Side-chain chemistry of a minibinder against a bacterial cytochrome c

The site on this alphaproteobacterial cytochrome c poses a problem of mixed chemistry. Aromatic and aliphatic side chains lie among acids and arginines, so a binder must cover a greasy surface while accommodating charges of both signs. All structures and effects on binding described here come from computational prediction, not from laboratory measurement.

The target sequence is: MRSVVTALFVMFAAPAYAQSQPPIKAPAIAQTCIACHGIRGISTSKDSPSLAGQPDIFTQYQLVFMRDGQRQPGVMAGIVKTLTDENIRELGAYYAALAPPPPFAKAEPVDAAKANAIMGPRRCANCHKDDFSGQGETGRLAGQRPDYLIKALKDFRSGARRGRGMGAMMEVSVTLQDEDIALIAHYLAAKP

The starting design, a 64-residue minibinder, is: QKKESSMLRFIKYLLKTLKEELKEAKADKDSSEKEIKKLERKIRGVKVDIKEEEEEEEEAEEKQ

Modelled complex:
Amino acid sequence: MRSVVTALFVMFAAPAYAQSQPPIKAPAIAQTCIACHGIRGISTSKDSPSLAGQPDIFTQYQLVFMRDGQRQPGVMAGIVKTLTDENIRELGAYYAALAPPPPFAKAEPVDAAKANAIMGPRRCANCHKDDFSGQGETGRLAGQRPDYLIKALKDFRSGARRGRGMGAMMEVSVTLQDEDIALIAHYLAAKP
Amino acid sequence: QKKESSMLRFIKYLLKTLKEELKEAKADKDSSEKEIKKLERKIRGVKVDIKEEEEEEEEAEEKQ
Repeated sequence: MRSVVTALFVMFAAPAYAQSQPPIKAPAIAQTCIACHGIRGISTSKDSPSLAGQPDIFTQYQLVFMRDGQRQPGVMAGIVKTLTDENIRELGAYYAALAPPPPFAKAEPVDAAKANAIMGPRRCANCHKDDFSGQGETGRLAGQRPDYLIKALKDFRSGARRGRGMGAMMEVSVTLQDEDIALIAHYLAAKP
Repeated sequence: QKKESSMLRFIKYLLKTLKEELKEAKADKDSSEKEIKKLERKIRGVKVDIKEEEEEEEEAEEKQ
């Protein structure tokens, strides 16, 4: 009796979906972000924004604005001063690739017609897109924490948050009353 | 002499990086047309940002 071992060469072809969507690998620098912004960029911390799904360029420019003092960094001060340009590029690319936050579960229900009456004349969707997902240097608003949105709009209105290219946000926010800000913040936070 | 702002220096660095990524994506036979168009859009936007930043710095100097 002779044994013939036929080597069955099994080609493990990766499934087509696995080839088209490699795992998103966090850069090492992202570890410093997790405590406030969440392990997948979905924040559970008051006034700390979700970063997941933010446009790549938007994230990078905001980090530079905070490092340069055009945006008041607040609790981010110690973080931004240690970030290199390469860190900022890596963070922008990383967070843009993450799935965006779901609608914020604790957003207060608001009248969509009232929110649109405030936002329509200010043409918010022209820059932030109709679905408020953001693009380029303009941030995603859909699904963001409402406490952060309120703070951000107040900071634009007062001039505490600025940056080259951000003058439009000051212009649209300067006439918003606090009630308007709260209403549109909860409206945007509830969007998918 | 005249010192480039840290923002303008960063945007120029980003433009260089995006151009390298586009070159690699075009050379990669498996890269999607959608990915290439996304990079091209980012590059166009960043070029505009450089121009705007340079203009703002010029205006600031004229007001000195």

The binder's first helix lies against target Tyr61, Val64, Phe65 and Ile88, while its second reaches target Asp56, Tyr61 and a loop bearing Arg164. Each candidate is made from the running best and compared with it, and every edit is to the binder.

The first candidate has isoleucine in place of Glu52, which sits in the second helix near the like charge of target Glu137. The predicted verdict is neutral, and the starting design stays. Ile52 only brushes target Arg164 and Gly165, suggesting that this position is too peripheral for the lost repulsion to matter much.

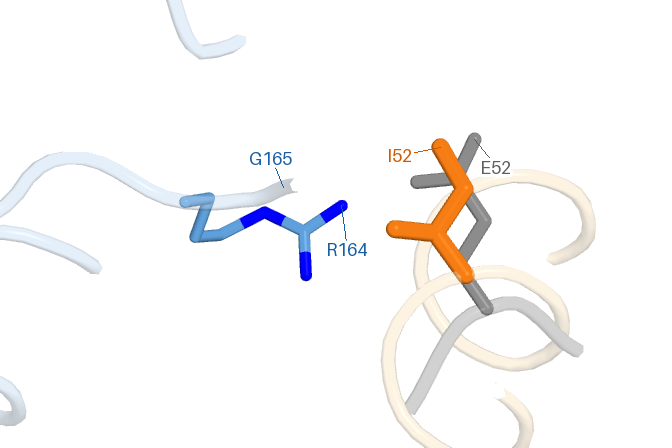
Isoleucine in place of Glu52 beside target Arg164 and Gly165, with the old side chain gray, the new one orange and target residues blue. The close-ups each come from a single predicted structure, whose polar contacts are dashed; a bond that most other predictions lack is treated as absent in the text.

Next come leucine in place of Phe10 and histidine in place of Glu21, both in the first helix. Phe10 nestles among target Gln60, Tyr61, Val64, Asp85 and Ile88, whereas Glu21 grazes target Arg89. The pair appears to impair predicted binding severely. No reliable pose emerges; losing the ring is the likelier cause, though neither edit is isolated.

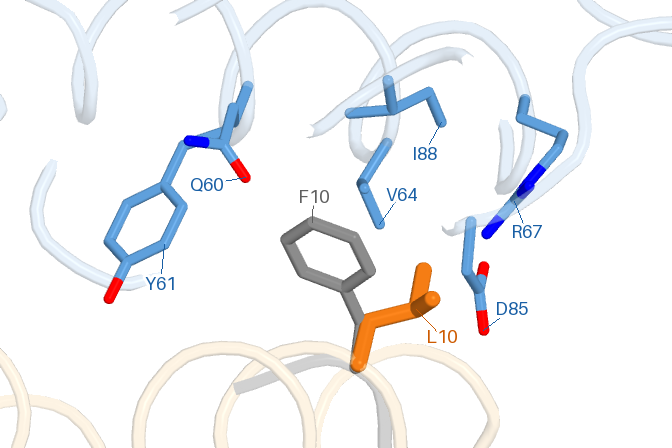
Leucine in place of Phe10, overlaid on the earlier pose, among target Gln60, Tyr61, Val64, Asp85 and Ile88.

Another candidate takes methionine in place of Ile11 and leucine in place of Asp49. Both old residues touch target Tyr61, and Asp49 hydrogen-bonds to it from the second helix, close to target Glu137. Here the edits sharply lower predicted binding, leaving the placement uncertain. Leucine cannot make that hydrogen bond, but the more flexible methionine may share the blame.

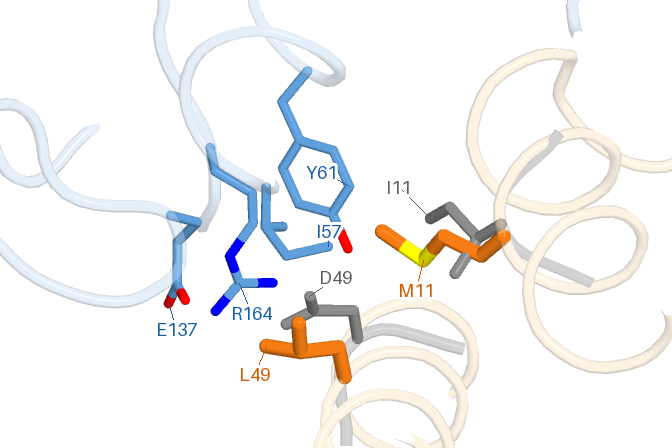
Methionine in place of Ile11 and leucine in place of Asp49, near target Tyr61, Glu137 and Arg164.

Methionine in place of Phe10 alters only the residue between target Val64 and Ile88. Bearing this edit, the binder is expected to bind far less strongly. It finds no dependable pose, which suggests that a flexible hydrophobic chain cannot stand in for a flat ring.

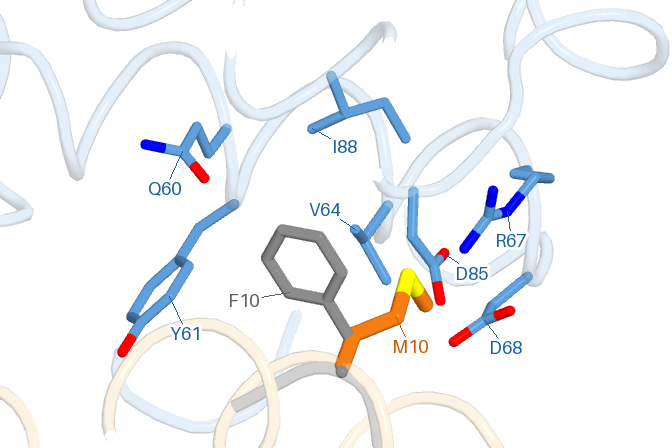
Methionine in place of Phe10, overlaid on the earlier pose, near target Tyr61, Val64 and Ile88.

Glutamate in place of Phe10 then accompanies threonine in place of Leu14, which lies one turn along, against target Ile57 and Gln60. Computed against the running best, the outcome is strongly negative, with no settled pose. Plausibly, the pair strips away hydrophobic cover while bringing an acid toward target Asp85.

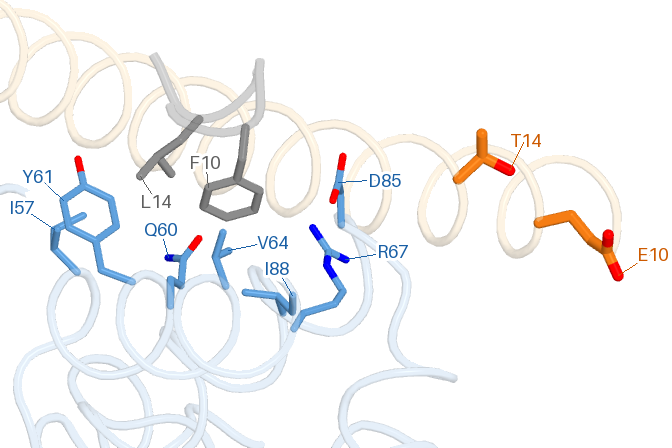
Glutamate in place of Phe10 and threonine in place of Leu14, overlaid on the earlier pose, near target Ile57, Gln60 and Asp85.

A further candidate has tyrosine in place of Phe10 and methionine in place of Tyr13, two residues that both rest on target Asp85. The predicted effect is unfavorable. The pose is again uncertain, so contacts cannot say which edit is responsible.

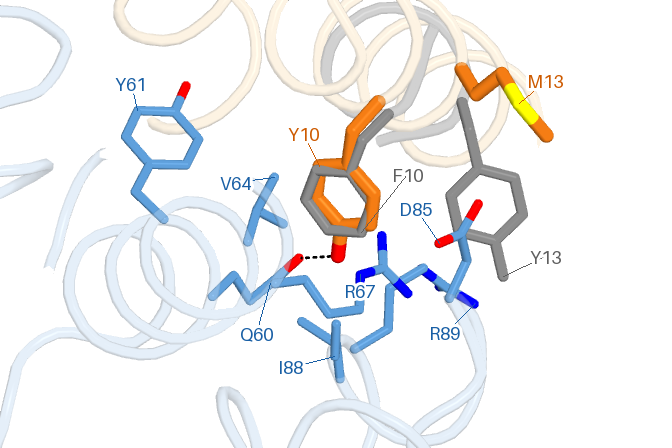
Tyrosine in place of Phe10 and methionine in place of Tyr13, near target Gln60, Asp85 and Arg89.

Tryptophan in place of Phe10 enlarges the ring facing target Tyr61, Val64 and Ile88. The predicted verdict is a large loss. No trustworthy pose results, perhaps because the indole is too bulky to sit well there.

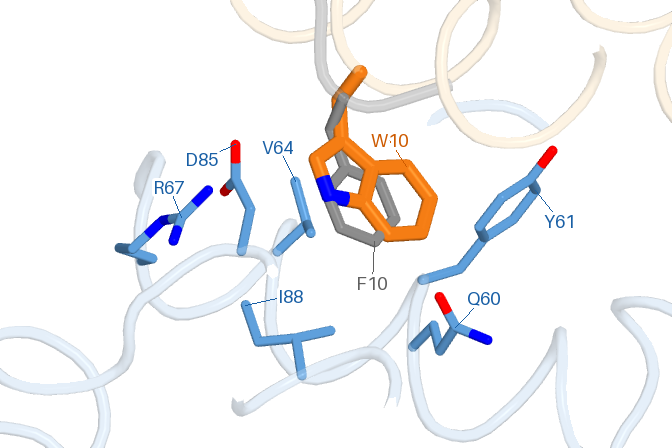
Tryptophan in place of Phe10, among target Gln60, Tyr61, Val64 and Ile88.

Isoleucine in place of Glu56 changes a second-helix residue that just reaches target Gly165. The edit appears to improve predicted binding, and this candidate becomes the running best. Ile56 now lies against the glycine, whose exposed backbone probably suits a nonpolar neighbor better than a carboxylate that must shed water to approach.

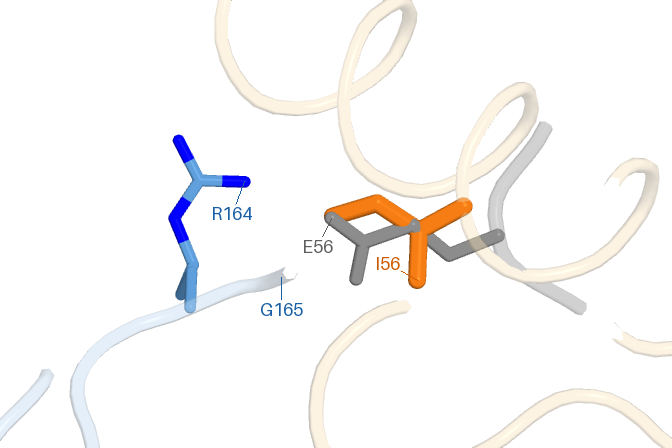
Isoleucine in place of Glu56, beside target Arg164 and Gly165.

Histidine in place of Phe10 puts a smaller, polar ring between target Gln60, Val64 and Ile88. Here the edit lowers predicted binding. His10 hydrogen-bonds to target Gln60 and Asp85, but the binder loses Ile56's contact with target Gly165 and a backbone hydrogen bond from Asp49 to target Arg164. The new bonds apparently do not repay the smaller hydrophobic face and the loosened loop contacts.

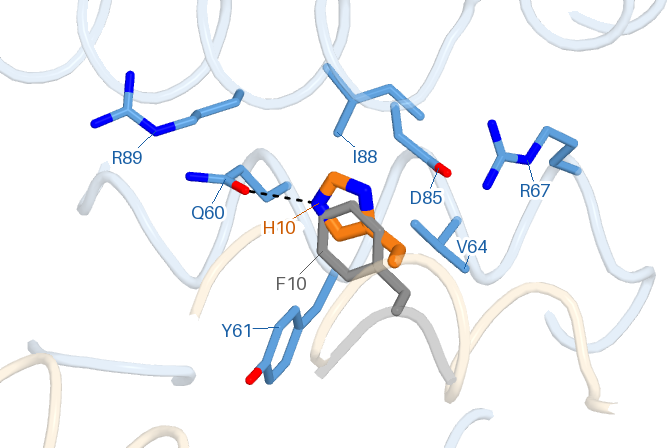
Histidine in place of Phe10, near target Gln60, Val64, Asp85 and Ile88.

Glutamate in place of Tyr13 changes a residue resting on target Asp85. With this edit, the binder is expected to bind less strongly. Glu13 makes no lasting contact, and binder Glu21 loses a salt bridge to target Arg89. The acid is probably repelled by target Asp85 and Glu86.

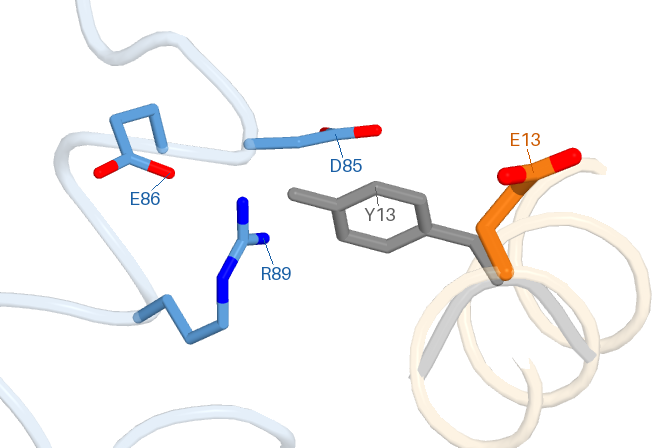
Glutamate in place of Tyr13, near target Asp85, Glu86 and Arg89.

Arginine in place of Met7 comes with glutamate in place of Lys42. Met7 covers target Tyr61, Val64 and Phe65 from the first helix, and Lys42 pairs with target Asp56 from the second. The computed outcome is strongly negative, without a credible pose. Either charging the greasy patch or turning a salt bridge into a repulsion could account for it.

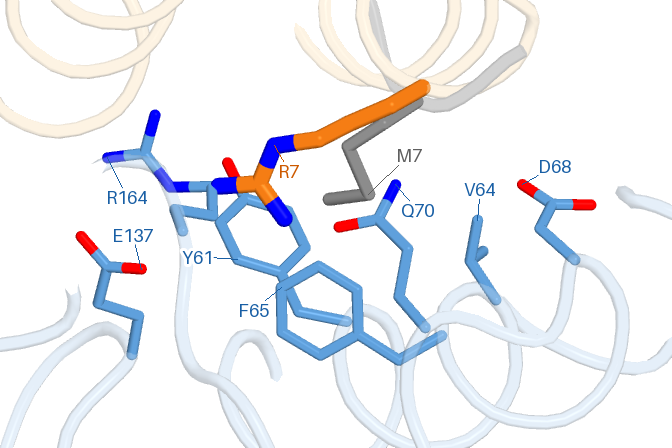
Arginine in place of Met7, overlaid on the earlier pose, near target Tyr61, Val64 and Phe65.

Phenylalanine in place of Met7 and tyrosine in place of Phe10 alter both residues covering target Val64. The predicted effect is favorable, and both edits are carried forward. Phe7 keeps methionine's partners and adds target Arg164, while Tyr10 hydrogen-bonds to target Gln60 and still covers target Val64, Asp85 and Ile88. Broader packing and a polar bond on a full-sized ring may each help, but the credit cannot be divided.

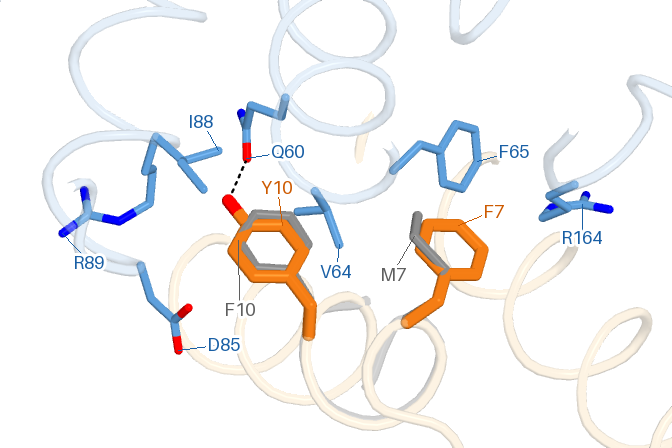
Phenylalanine in place of Met7 and tyrosine in place of Phe10, near target Gln60, Val64, Phe65 and Arg164.

Tyrosine in place of Ile11 enlarges a residue touching target Tyr61. The predicted verdict is a heavy loss. Tyr11 keeps that contact, but binder Phe7 shifts off target Tyr61 toward Asp68 and Gln70, and binder Asp49 loses its salt bridge to target Arg164. The ring seems to crowd its neighbors out of position.

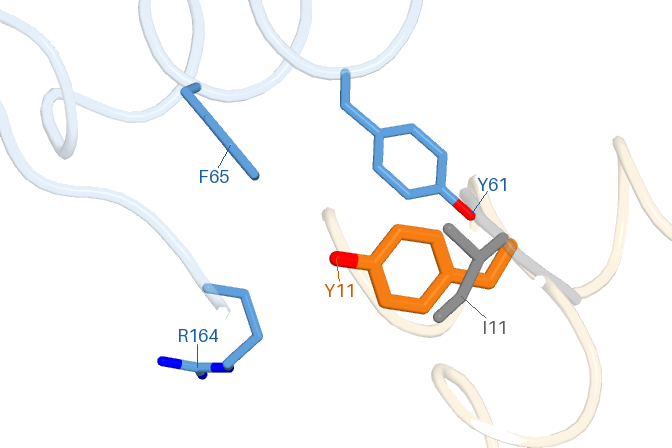
Tyrosine in place of Ile11, near target Tyr61, Phe65 and Arg164.

Tyrosine in place of Ile11 returns alongside methionine in place of Val46, a second-helix residue in glancing contact with target Ile57 and Tyr61. The pair appears to impair predicted binding greatly, and no firm pose is found. Tyr11 is already costly alone, so little can be inferred about Met46.

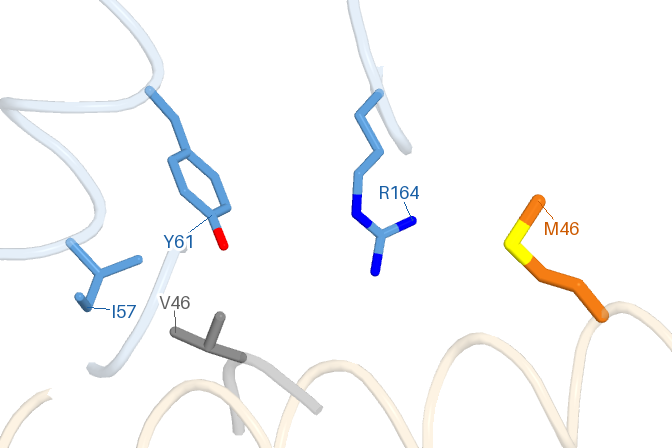
Methionine in place of Val46, overlaid on the earlier pose, near target Ile57 and Tyr61.

Tryptophan in place of Tyr10 is combined with threonine in place of Asp49. Tyr10 hydrogen-bonds to target Gln60, and Asp49 bonds to target Tyr61 and Arg164. Here predicted binding falls steeply. Trp10 lacks the bond to Gln60 and the contact with target Ile88, while Thr49 keeps the bond to Tyr61 but forfeits the salt bridge. Binder Arg9 also parts from target Asp85. An oversized indole fits the earlier tryptophan result, though threonine may contribute.

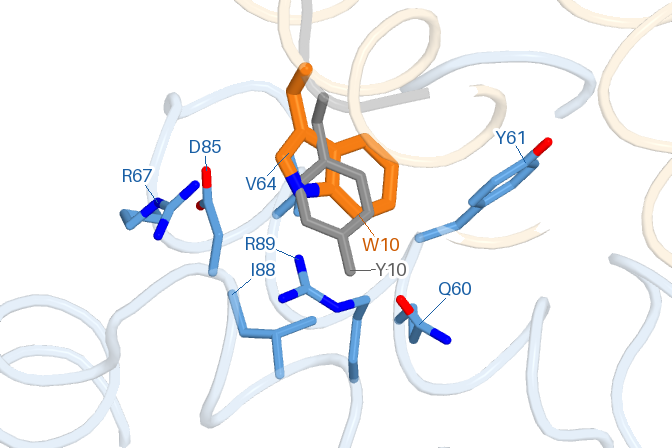
Tryptophan in place of Tyr10, among target Gln60, Tyr61, Val64 and Asp85.

Phenylalanine in place of both Tyr10 and Tyr13 removes the hydroxyls that bond to target Gln60 and Arg89, respectively. So edited, the binder is expected to bind much less strongly. Phe10 remains well packed, but Phe13 leaves target Asp85 and scarcely reaches Arg89, and binder Arg9 loses its salt bridge. At least one hydroxyl probably helps hold the helix against this polar rim.

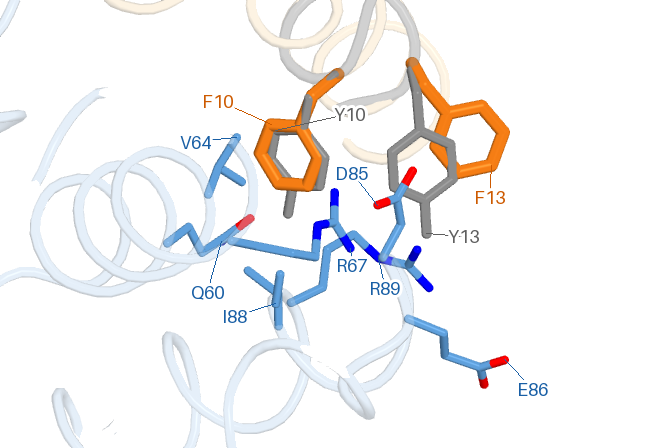
Phenylalanine in place of Tyr10 and Tyr13, near target Gln60, Asp85 and Arg89.

Glycine in place of Ser6 is paired with histidine in place of Asp49. Ser6 hydrogen-bonds to target Asp68, while Asp49 engages target Tyr61 and Arg164 but lies near the like charge of Glu137. The computed outcome is positive, and both edits are kept. Gly6 hardly meets the target, whereas His49 hydrogen-bonds to both Tyr61 and Glu137 and rests against Arg164. Turning a repulsion into a bond is the likelier explanation, although neither edit is examined alone.

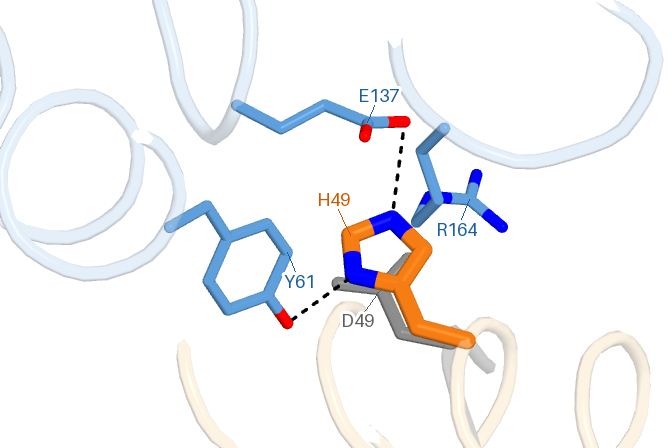
Histidine in place of Asp49, among target Tyr61, Glu137 and Arg164.

This candidate is the best overall, with a confidently modelled interface and predicted binding far better than at the start. It carries Gly6, Phe7, Tyr10, His49 and Ile56.

Its sequence is: QKKESGFLRYIKYLLKTLKEELKEAKADKDSSEKEIKKLERKIRGVKVHIKEEEEIEEEAEEKQ

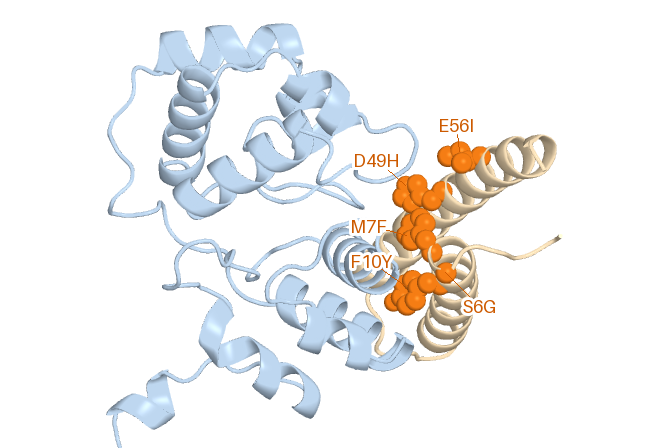
The final complex, with the target pale blue, the binder pale orange and side chains that differ from the start as orange spheres.

The predictions favor an interface built on binder positions 7, 10 and 11: phenylalanine over target Tyr61, Val64 and Phe65, a six-membered ring between target Val64 and Ile88, and a compact isoleucine against target Tyr61. Around this core, the best design has Tyr10 and Tyr13 bonding to target Gln60 and Arg89, His49 linking target Tyr61 and Glu137, and nonpolar Ile56 on target Gly165. Its charges complement the rim, with binder Arg9 facing target Asp85, Lys42 facing target Asp56, Glu21 facing target Arg89, and Glu52 and Glu53 facing target Arg164. The predictions disfavor methionine, histidine or tryptophan at position 10, tyrosine at 11 and an acid at 13. Less certainly, since these edits come in pairs, they also argue against charge in the hydrophobic core, an acid at 42 and removal of both tyrosine hydroxyls.